Student: The target is a YHS domain-containing protein from Alphaproteobacteria: MLNLALVFAVLSGVAMAGDQYVDREGRPVGGYDVVSYHTEEMPLEGLDSITAEYNGATWYFATEANRDLFVASPDVYAPAYDGHCAYALAHDRKVRTDPLAYQVVDGVLYMNFSANIQRSWEEDIPGYTERSEAHWPDHEPEPAARPSRWF

The starting nanobody, numbered sequentially along its chain, is: EVQLVESGGGLVQPGRSLTLSCAASGFINLFLILGWYRQAPGKQRELVAAILDEKTVYADSVKGRFTISRDNAKNSIYLQMNSLRPEDTALYYCAISKRFDVGSLSPSNFDYWGQGTQVTVSS

Modelled complex:
């Protein structure tokens, strides 16, 4: 295969990570245990004593077992779009999320701005996902959305 | 591209109610910040209420008396004003911001404005 993946580090062989969305306290996914989104009916709160570093942020876990699962395969558990709103990306916007507005679809954690936005997104998940996938490369290198004290 | 037209203003006595409406000519989606601002003579334009999706913010002077709402099917924004006071006298504007991540609800962060509708509260 092309040694151009190294010279073309900008092509398809290099992951172009943007900043991870974090809340006002600097916590990804609102400080919930990201693995528990995939395994429980409701995410579990993470503990300050059980952490891992990933994508430029400190992640918090309810159990050491979940932390170890995440460390072994962070891409499996981490939210799509660096934790940004899937519905908003379908509309070409990089927007913050509510840690309780989410759904795991085919093993991928998608998060949304609010319960109301989540319901709109659920009306056509395949269609919105196709659009968000098309827009994400343009948004990935942009700074993470800022958390807001107003909304 | 988006035009906003306010209506429903008028002269009312203190303690009465009034509903302002704002019709938008363009598409309103859930990611727009929709707001009502007011400007009394000699004063700066100030926030009355704003809504993003289903979340609302109110100026302290109107909390409990005013309610902002939206009807996306009708492309409309409303301000229900109860228990009106003389200090509510102002020109009322509806406004739209296309930006989700504004650092403040300053008028400068809003992209589209209506022409305003006058509300006068006088005995």
């Amino acid at each position: 295969m092309l040694n151009l993946a190294l010279v073309f580090a900008v092509l398809s062989g290099v992951a172009m990570a943007g900043d991870q969305y974090v809340d006002r306290e600097g916590r990804p996914v609102g400080g919930y245990d990201v693995v528990s989104y995939h395994t429980e009916e409701m995410p579990l709160e993470g503990l300050d004593s059980i952490t891992a570093e990933y994508n430029g942020a400190t992640w918090y876990f309810a159990t050491e077992a979940n932390r170890d699962l995440f460390v072994a395969s962070p891409d499996v558990y981490a939210p799509a779009y660096d934790g940004h709103c899937a519905y908003a990306l379908a509309h070409d916007r990089k927007v913050r999320t509510d840690p309780l507005a989410y759904q795991v679809v085919d093993g991928v954690l998608y998060m949304n701005f609010s319960a109301n936005i989540q319901r709109s997104w659920e009306e056509d998940i395949p269609g919105y996902t196709e659009r968000s996938e098309a827009h994400w490369p343009d948004h990935e290198p942009e700074p993470a959305a800022r958390p807001s004290r107003w909304f | 591209e988006v035009q906003l037209v306010e209506s429903g203003g008028g002269l009312v006595q203190p303690g009465r109610s009034l509903t302002l409406s704002c019709a938008a000519s363009g598409f309103i989606n859930l990611f727009l910040i929709l707001g009502w601002y007011r400007q009394a003579p000699g004063k700066q334009r100030e926030l009355v209420a704003a809504i993003l999706d289903e979340k609302t913010v109110y100026a302290d002077s109107v909390k409990g008396r005013f309610t902002i709402s939206r009807d996306n099917a009708k492309n409309s924004i409303y301000l229900q004003m109860n228990s009106l006071r003389p200090e509510d006298t102002a020109l009322y504007y509806c406004a739209i911001s296309k930006r989700f991540d504004v650092g403040s609800l300053s008028p400068s962060n809003f992209d589209y404005w209506g022409q305003g509708t006058q509300v006068t509260v006088s005995s």

Every structure here is a model, and every binding outcome is predicted from those models rather than measured. What happens with G103→V in the binder's CDR3?

Tutor: It is computed to be neutral. G103 makes a backbone hydrogen bond to target W150, whereas valine rests against target R146 instead. One contact may offset the other. The starting design remains the parent, the best so far and the basis for comparison.

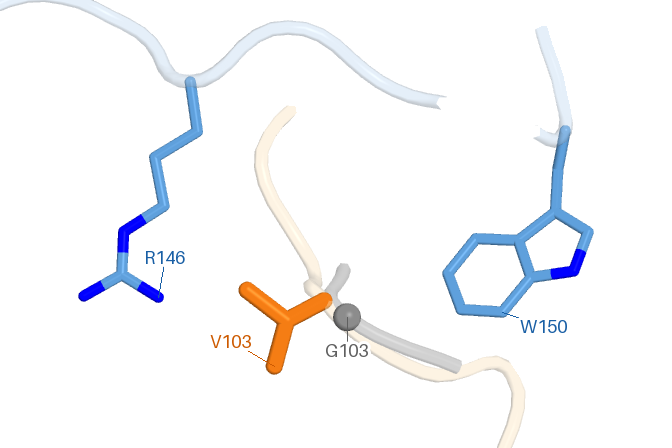
G103→V near target R146 and W150, with the old side chain gray, the new one orange and target residues blue. These views use one predicted model apiece and draw its polar contacts as dashes; the description keeps to bonds found in a majority of the models.

Student: What about L52→Y in CDR2 together with V102→M in CDR3?

Tutor: The pair is computed to be unfavorable. In the parent, L52 lies against target F113 and F151, while V102 has no consistent contact. Neither new side chain can be placed reliably, and this candidate alone cannot separate their effects.

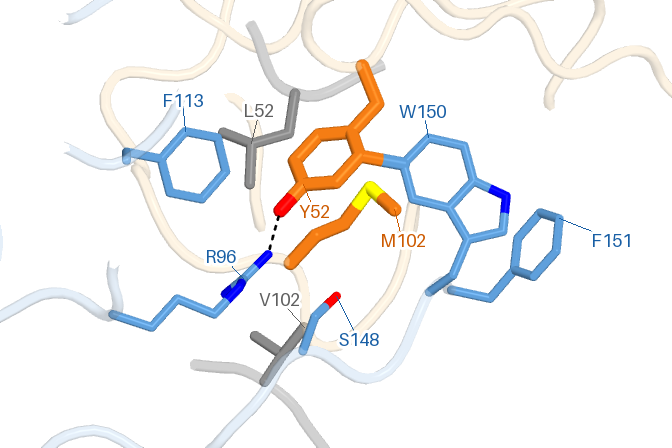
L52→Y and V102→M, with target R96, F113, S148, W150 and F151.

Student: And A50→Y with E54→H, both in CDR2?

Tutor: That candidate is computed to be unfavorable too. Beforehand, A50 only grazes target F151, and E54 leans on target N116. The model leaves the positions of both new rings uncertain, so the contacts do not explain the decline.

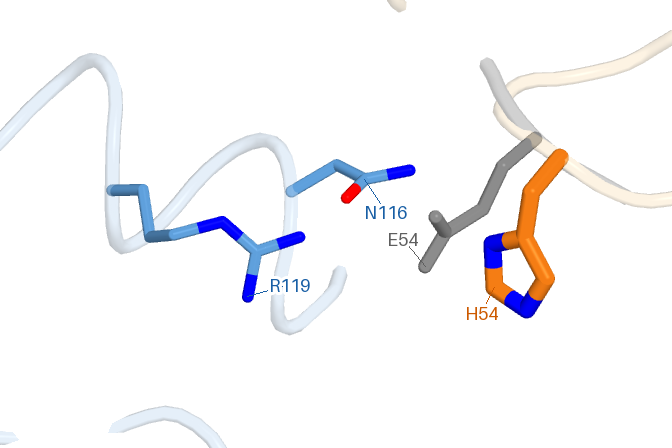
E54→H beside target N116 and R119.

Student: How does L52→Y fare by itself?

Tutor: Alone, it is computed to be unfavorable, so it does harm without V102→M. Leucine offers a nonpolar surface to the rings of target F113 and F151. Tyrosine is bulkier and carries a polar hydroxyl, which may suit that space less well, although its position is too uncertain to confirm this.

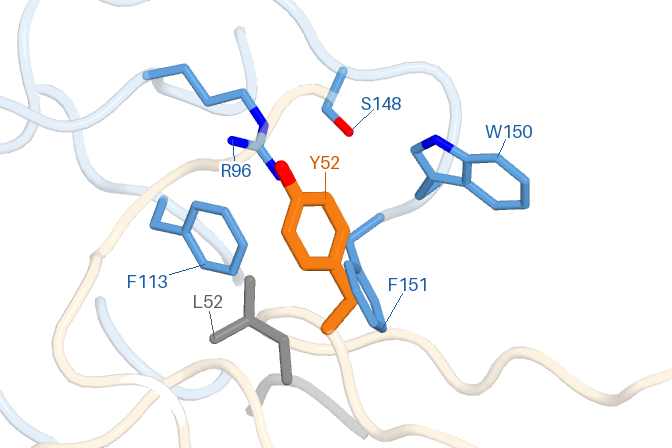
L52→Y laid onto the parent's pose, with target R96, F113, S148, W150 and F151.

Student: What comes of V57→L in CDR2 plus G103→A?

Tutor: Together they are computed to be neutral, and the parent stays. Leucine touches target W150 and F151 just as valine does, and alanine keeps the backbone hydrogen bond to W150. These modest enlargements seem to preserve the interface without adding to it.

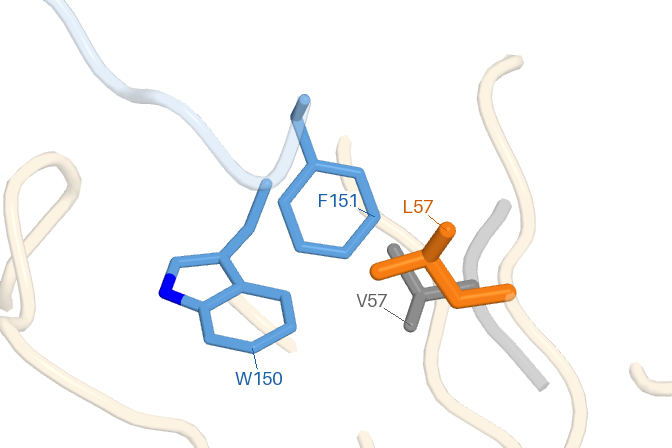
V57→L beside target W150 and F151.

Student: Suppose the replacement is F100→Q, in CDR3.

Tutor: The computed result is essentially unchanged. Phenylalanine lies against target R93 and V95 and makes a backbone hydrogen bond to target R96. Glutamine gives up the R93 contact but keeps the others, which suggests that the aromatic ring is dispensable.

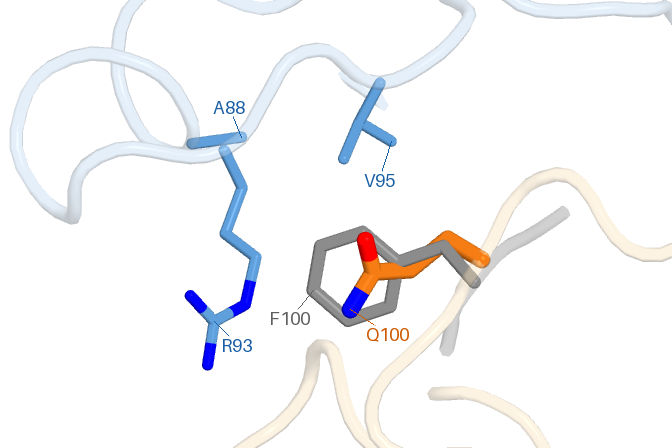
F100→Q with target A88, R93 and V95.

Student: What about V57→I combined with R99→D in CDR3?

Tutor: This candidate is also computed to be neutral. Isoleucine, branched and nonpolar like valine, still meets target W150 and F151. Binder position 99 has no persistent contact with either side chain, which may be why reversing its charge matters so little.

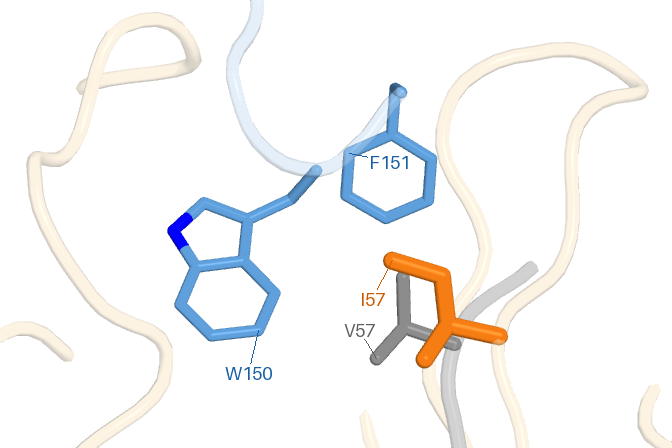
V57→I beside target W150 and F151.

Student: And G103→L?

Tutor: It is computed to make no real difference, so the starting design is still the parent. Leucine retains glycine's backbone hydrogen bond to target W150. With valine, alanine and leucine all tolerated, this position seems neither to need glycine's flexibility nor to reward extra nonpolar bulk.

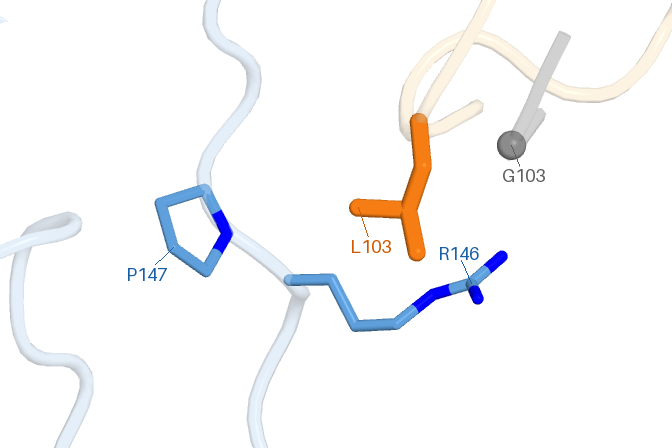
G103→L near target R146 and P147.

Student: What does L32→D do in CDR1?

Tutor: It is computed to be favorable, and this candidate becomes the parent. Neither leucine nor aspartate holds a consistent contact with the target in this comparison, so the contacts do not explain the gain. A charged group may suit the loop's surroundings better than a greasy one, but that is conjecture.

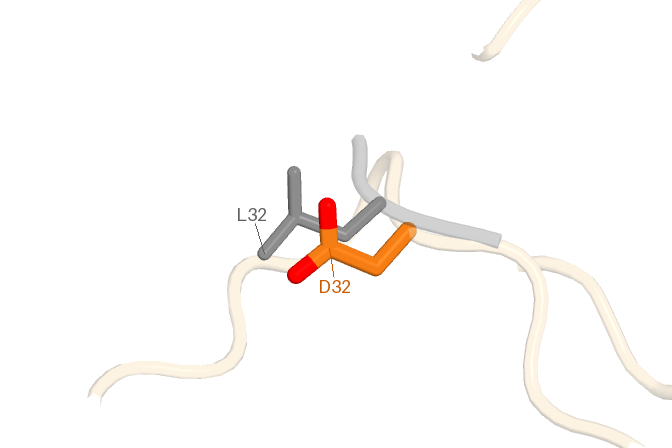
L32→D, with no target residue close enough to be drawn.

Student: With D32 in place, what about F31→L in CDR1 and F100→V?

Tutor: The combination is computed to be favorable, and both replacements join the parent. Before the change, F31 contacts target Y87, A88, V95, F113 and I117. Leucine keeps all but Y87 and adds a backbone hydrogen bond to target R93. F100, which by now lies against target V95, R96 and F113, gives way to a valine that touches V95 and makes a backbone hydrogen bond to R96. Binder K55 also loses contact with target F113. Smaller side chains may let the backbone settle into hydrogen bonds, but neither replacement can be credited alone.

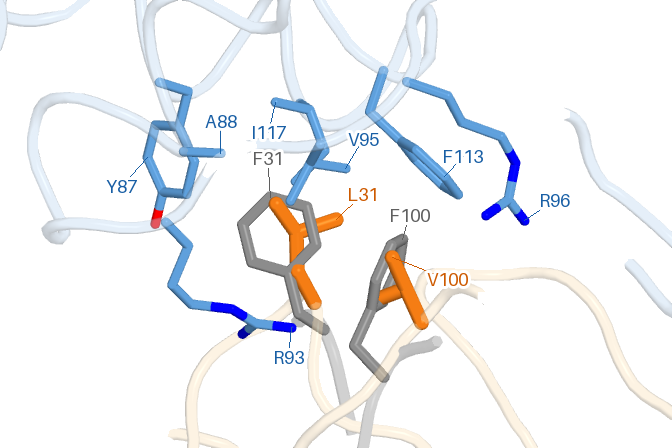
F31→L and F100→V among target Y87, A88, R93, V95, R96, F113 and I117.

Student: How do A50→S and D53→T, both in CDR2, compare with that parent?

Tutor: They are computed to be strongly unfavorable. Serine, like alanine, only brushes target F151. D53 sits against target F113 and N116 and hydrogen-bonds to S114 and N116, whereas threonine touches F113 and I117 without those bonds. Binder L31 also loses contact with target V95. The missing hydrogen bonds are the likeliest cause, though serine may contribute.

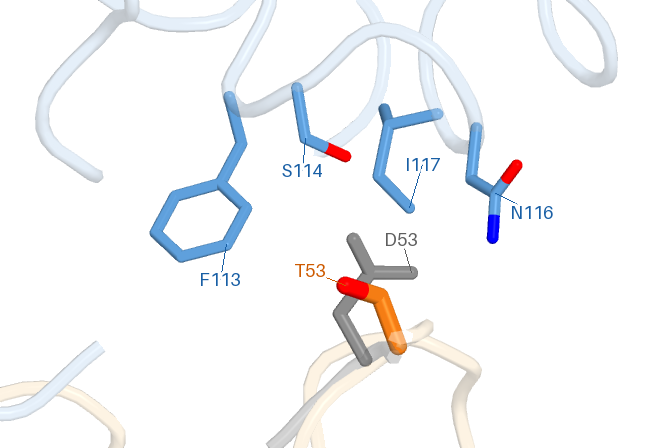
D53→T with target F113, S114, N116 and I117.

Student: What about A50→L?

Tutor: This replacement is computed to be favorable and is carried forward. Alanine scarcely reaches target F151, while leucine settles against it, and binder L31 gains contact with target Y87. The longer nonpolar side chain probably fills spare room beside the F151 ring. Size may not be enough, since the candidate with tyrosine here fares poorly, albeit alongside another replacement.

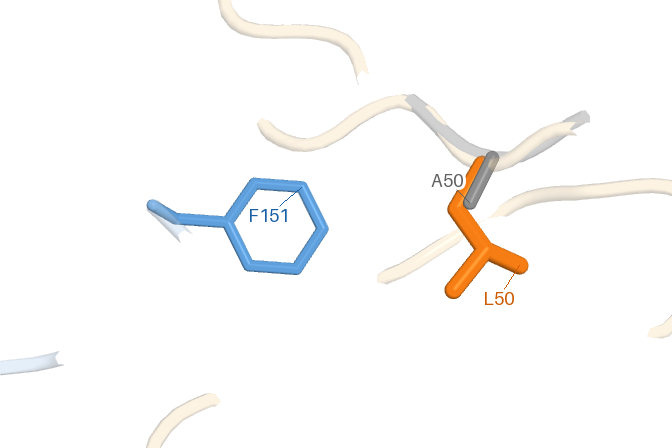
A50→L beside target F151.

Student: And D53→V on the parent carrying L50?

Tutor: It is computed to be unfavorable. Valine keeps aspartate's contacts with target F113 and I117, but it no longer touches N116, and its side chain cannot hydrogen-bond to S114 or N116. Binder E54 picks up a hydrogen bond to target N116, apparently without making up the loss. As a lone replacement, this points more directly to the value of aspartate's polar contacts.

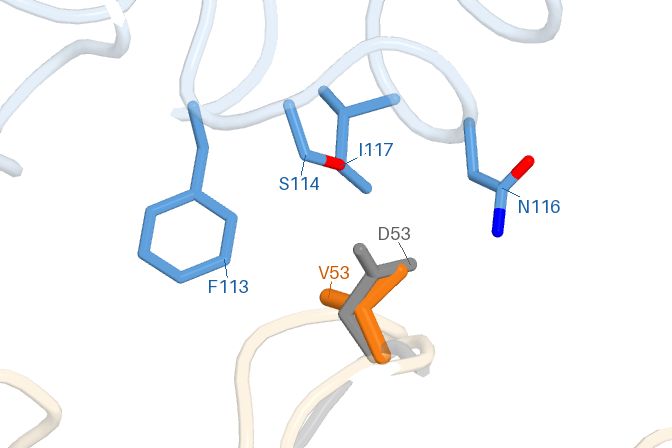
D53→V with target F113, S114, N116 and I117.

Student: What happens with E54→D and K55→D in CDR2?

Tutor: The pair is computed to be unfavorable. The shorter D54 nearly loses touch with target N116. K55 lies against target F151, whereas D55 forms a salt bridge with target R149 and both touches and hydrogen-bonds to W150. Meanwhile, binder I33, L50 and L52 all switch from F151 to W150. The new polar contacts may not repay the lost cluster around F151, though the two replacements cannot be judged separately.

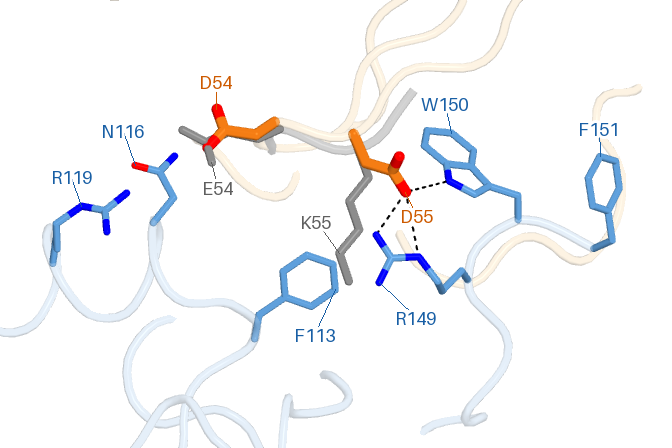
E54→D and K55→D with target F113, N116, R119, R149, W150 and F151.

Student: How about D53→G together with L105→F in CDR3?

Tutor: That candidate is computed to be strongly unfavorable. Glycine has none of aspartate's contacts with target F113, S114, N116 and I117. Phenylalanine keeps leucine's contact with target W150 and adds F151, and binder E54 gains a hydrogen bond to target S114. Losing D53 plausibly outweighs these additions, although the effect of F105 alone is unknown.

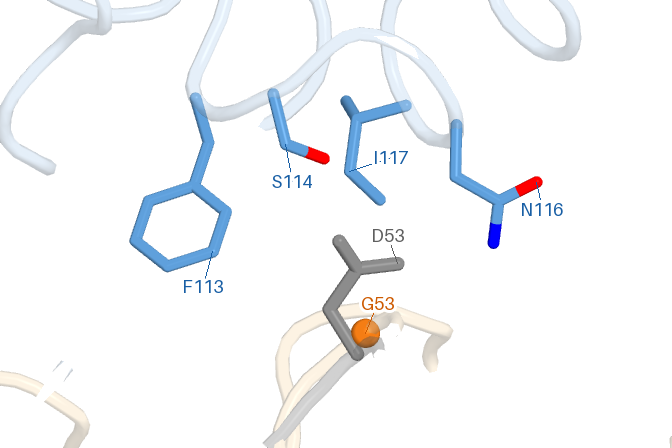
D53→G with target F113, S114, N116 and I117.

Student: What about L31→D with D32→W in CDR1?

Tutor: These are computed to be strongly unfavorable. In the parent, L31 nestles among target Y87, A88, F113 and I117 and makes a backbone hydrogen bond to target R93, while D32 now forms a salt bridge with that arginine. Neither new residue can be positioned with confidence. Putting a charge on a nonpolar patch and removing the arginine's partner could both be costly.

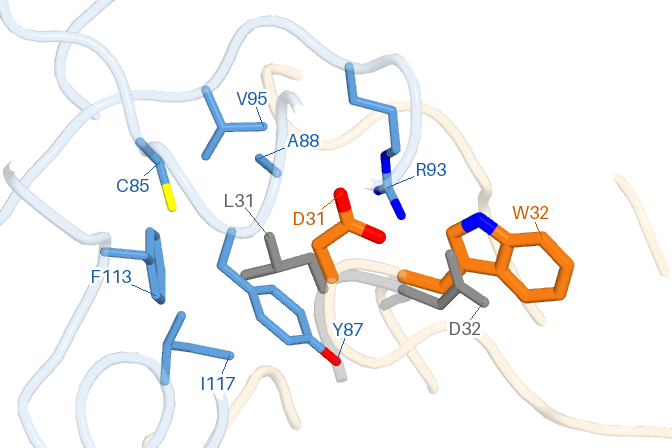
L31→D and D32→W laid onto the parent's pose, with target C85, Y87, A88, R93, V95, F113 and I117.

Student: And L52→Y on the current parent?

Tutor: Here it is computed to be strongly unfavorable. Tyrosine touches target F113 and F151, as leucine does, but neighboring binder D53 no longer rests against target N116. The larger ring may disturb the loop's fit, though that small contact change does not fully explain so large a decline.

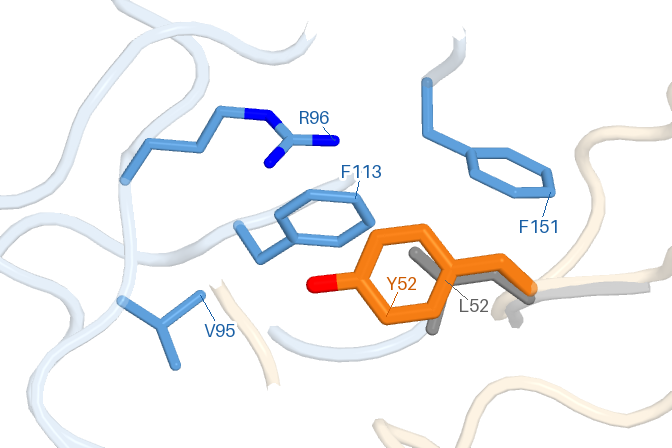
L52→Y with target V95, R96, F113 and F151.

Student: Which design comes out best overall?

Tutor: The one carrying F31→L, L32→D, A50→L and F100→V: EVQLVESGGGLVQPGRSLTLSCAASGFINLLDILGWYRQAPGKQRELVALILDEKTVYADSVKGRFTISRDNAKNSIYLQMNSLRPEDTALYYCAISKRVDVGSLSPSNFDYWGQGTQVTVSS

It is computed to be far more favorable than the start, and its modeled interface is moderately confident.

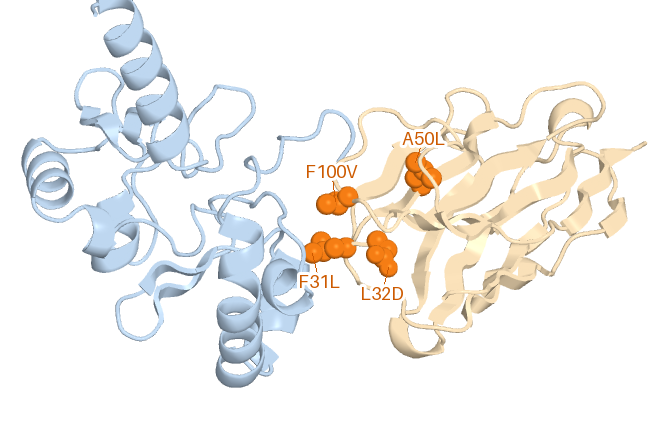
The whole final complex, with the target pale blue, the binder pale orange and side chains that differ from the start as orange spheres.

Student: What does this target want from a binder?

Tutor: The predictions favor medium-sized nonpolar side chains on two target patches. Binder L31 covers the one formed by Y87, A88, F113 and I117. Binder I33, L50, L52 and V57 gather around target F151, with V57 and L105 meeting the adjacent W150. Among polar contacts, they favor aspartate at binder position 53, hydrogen-bonded to target S114 and N116, and at position 32, which pairs with target R93 in the final model.

Binder positions 57, 99, 100 and 103 appear tolerant of the replacements tried, and position 100 needs no aromatic ring to stay against target V95. The predictions argue against tyrosine at binder position 52 and against giving up D53. Less certainly, because the replacements come in pairs, they also disfavor a charge at position 31 with a bulky ring at 32, rings at both 50 and 54, and aspartates at 54 and 55 that shift the nonpolar cluster off target F151.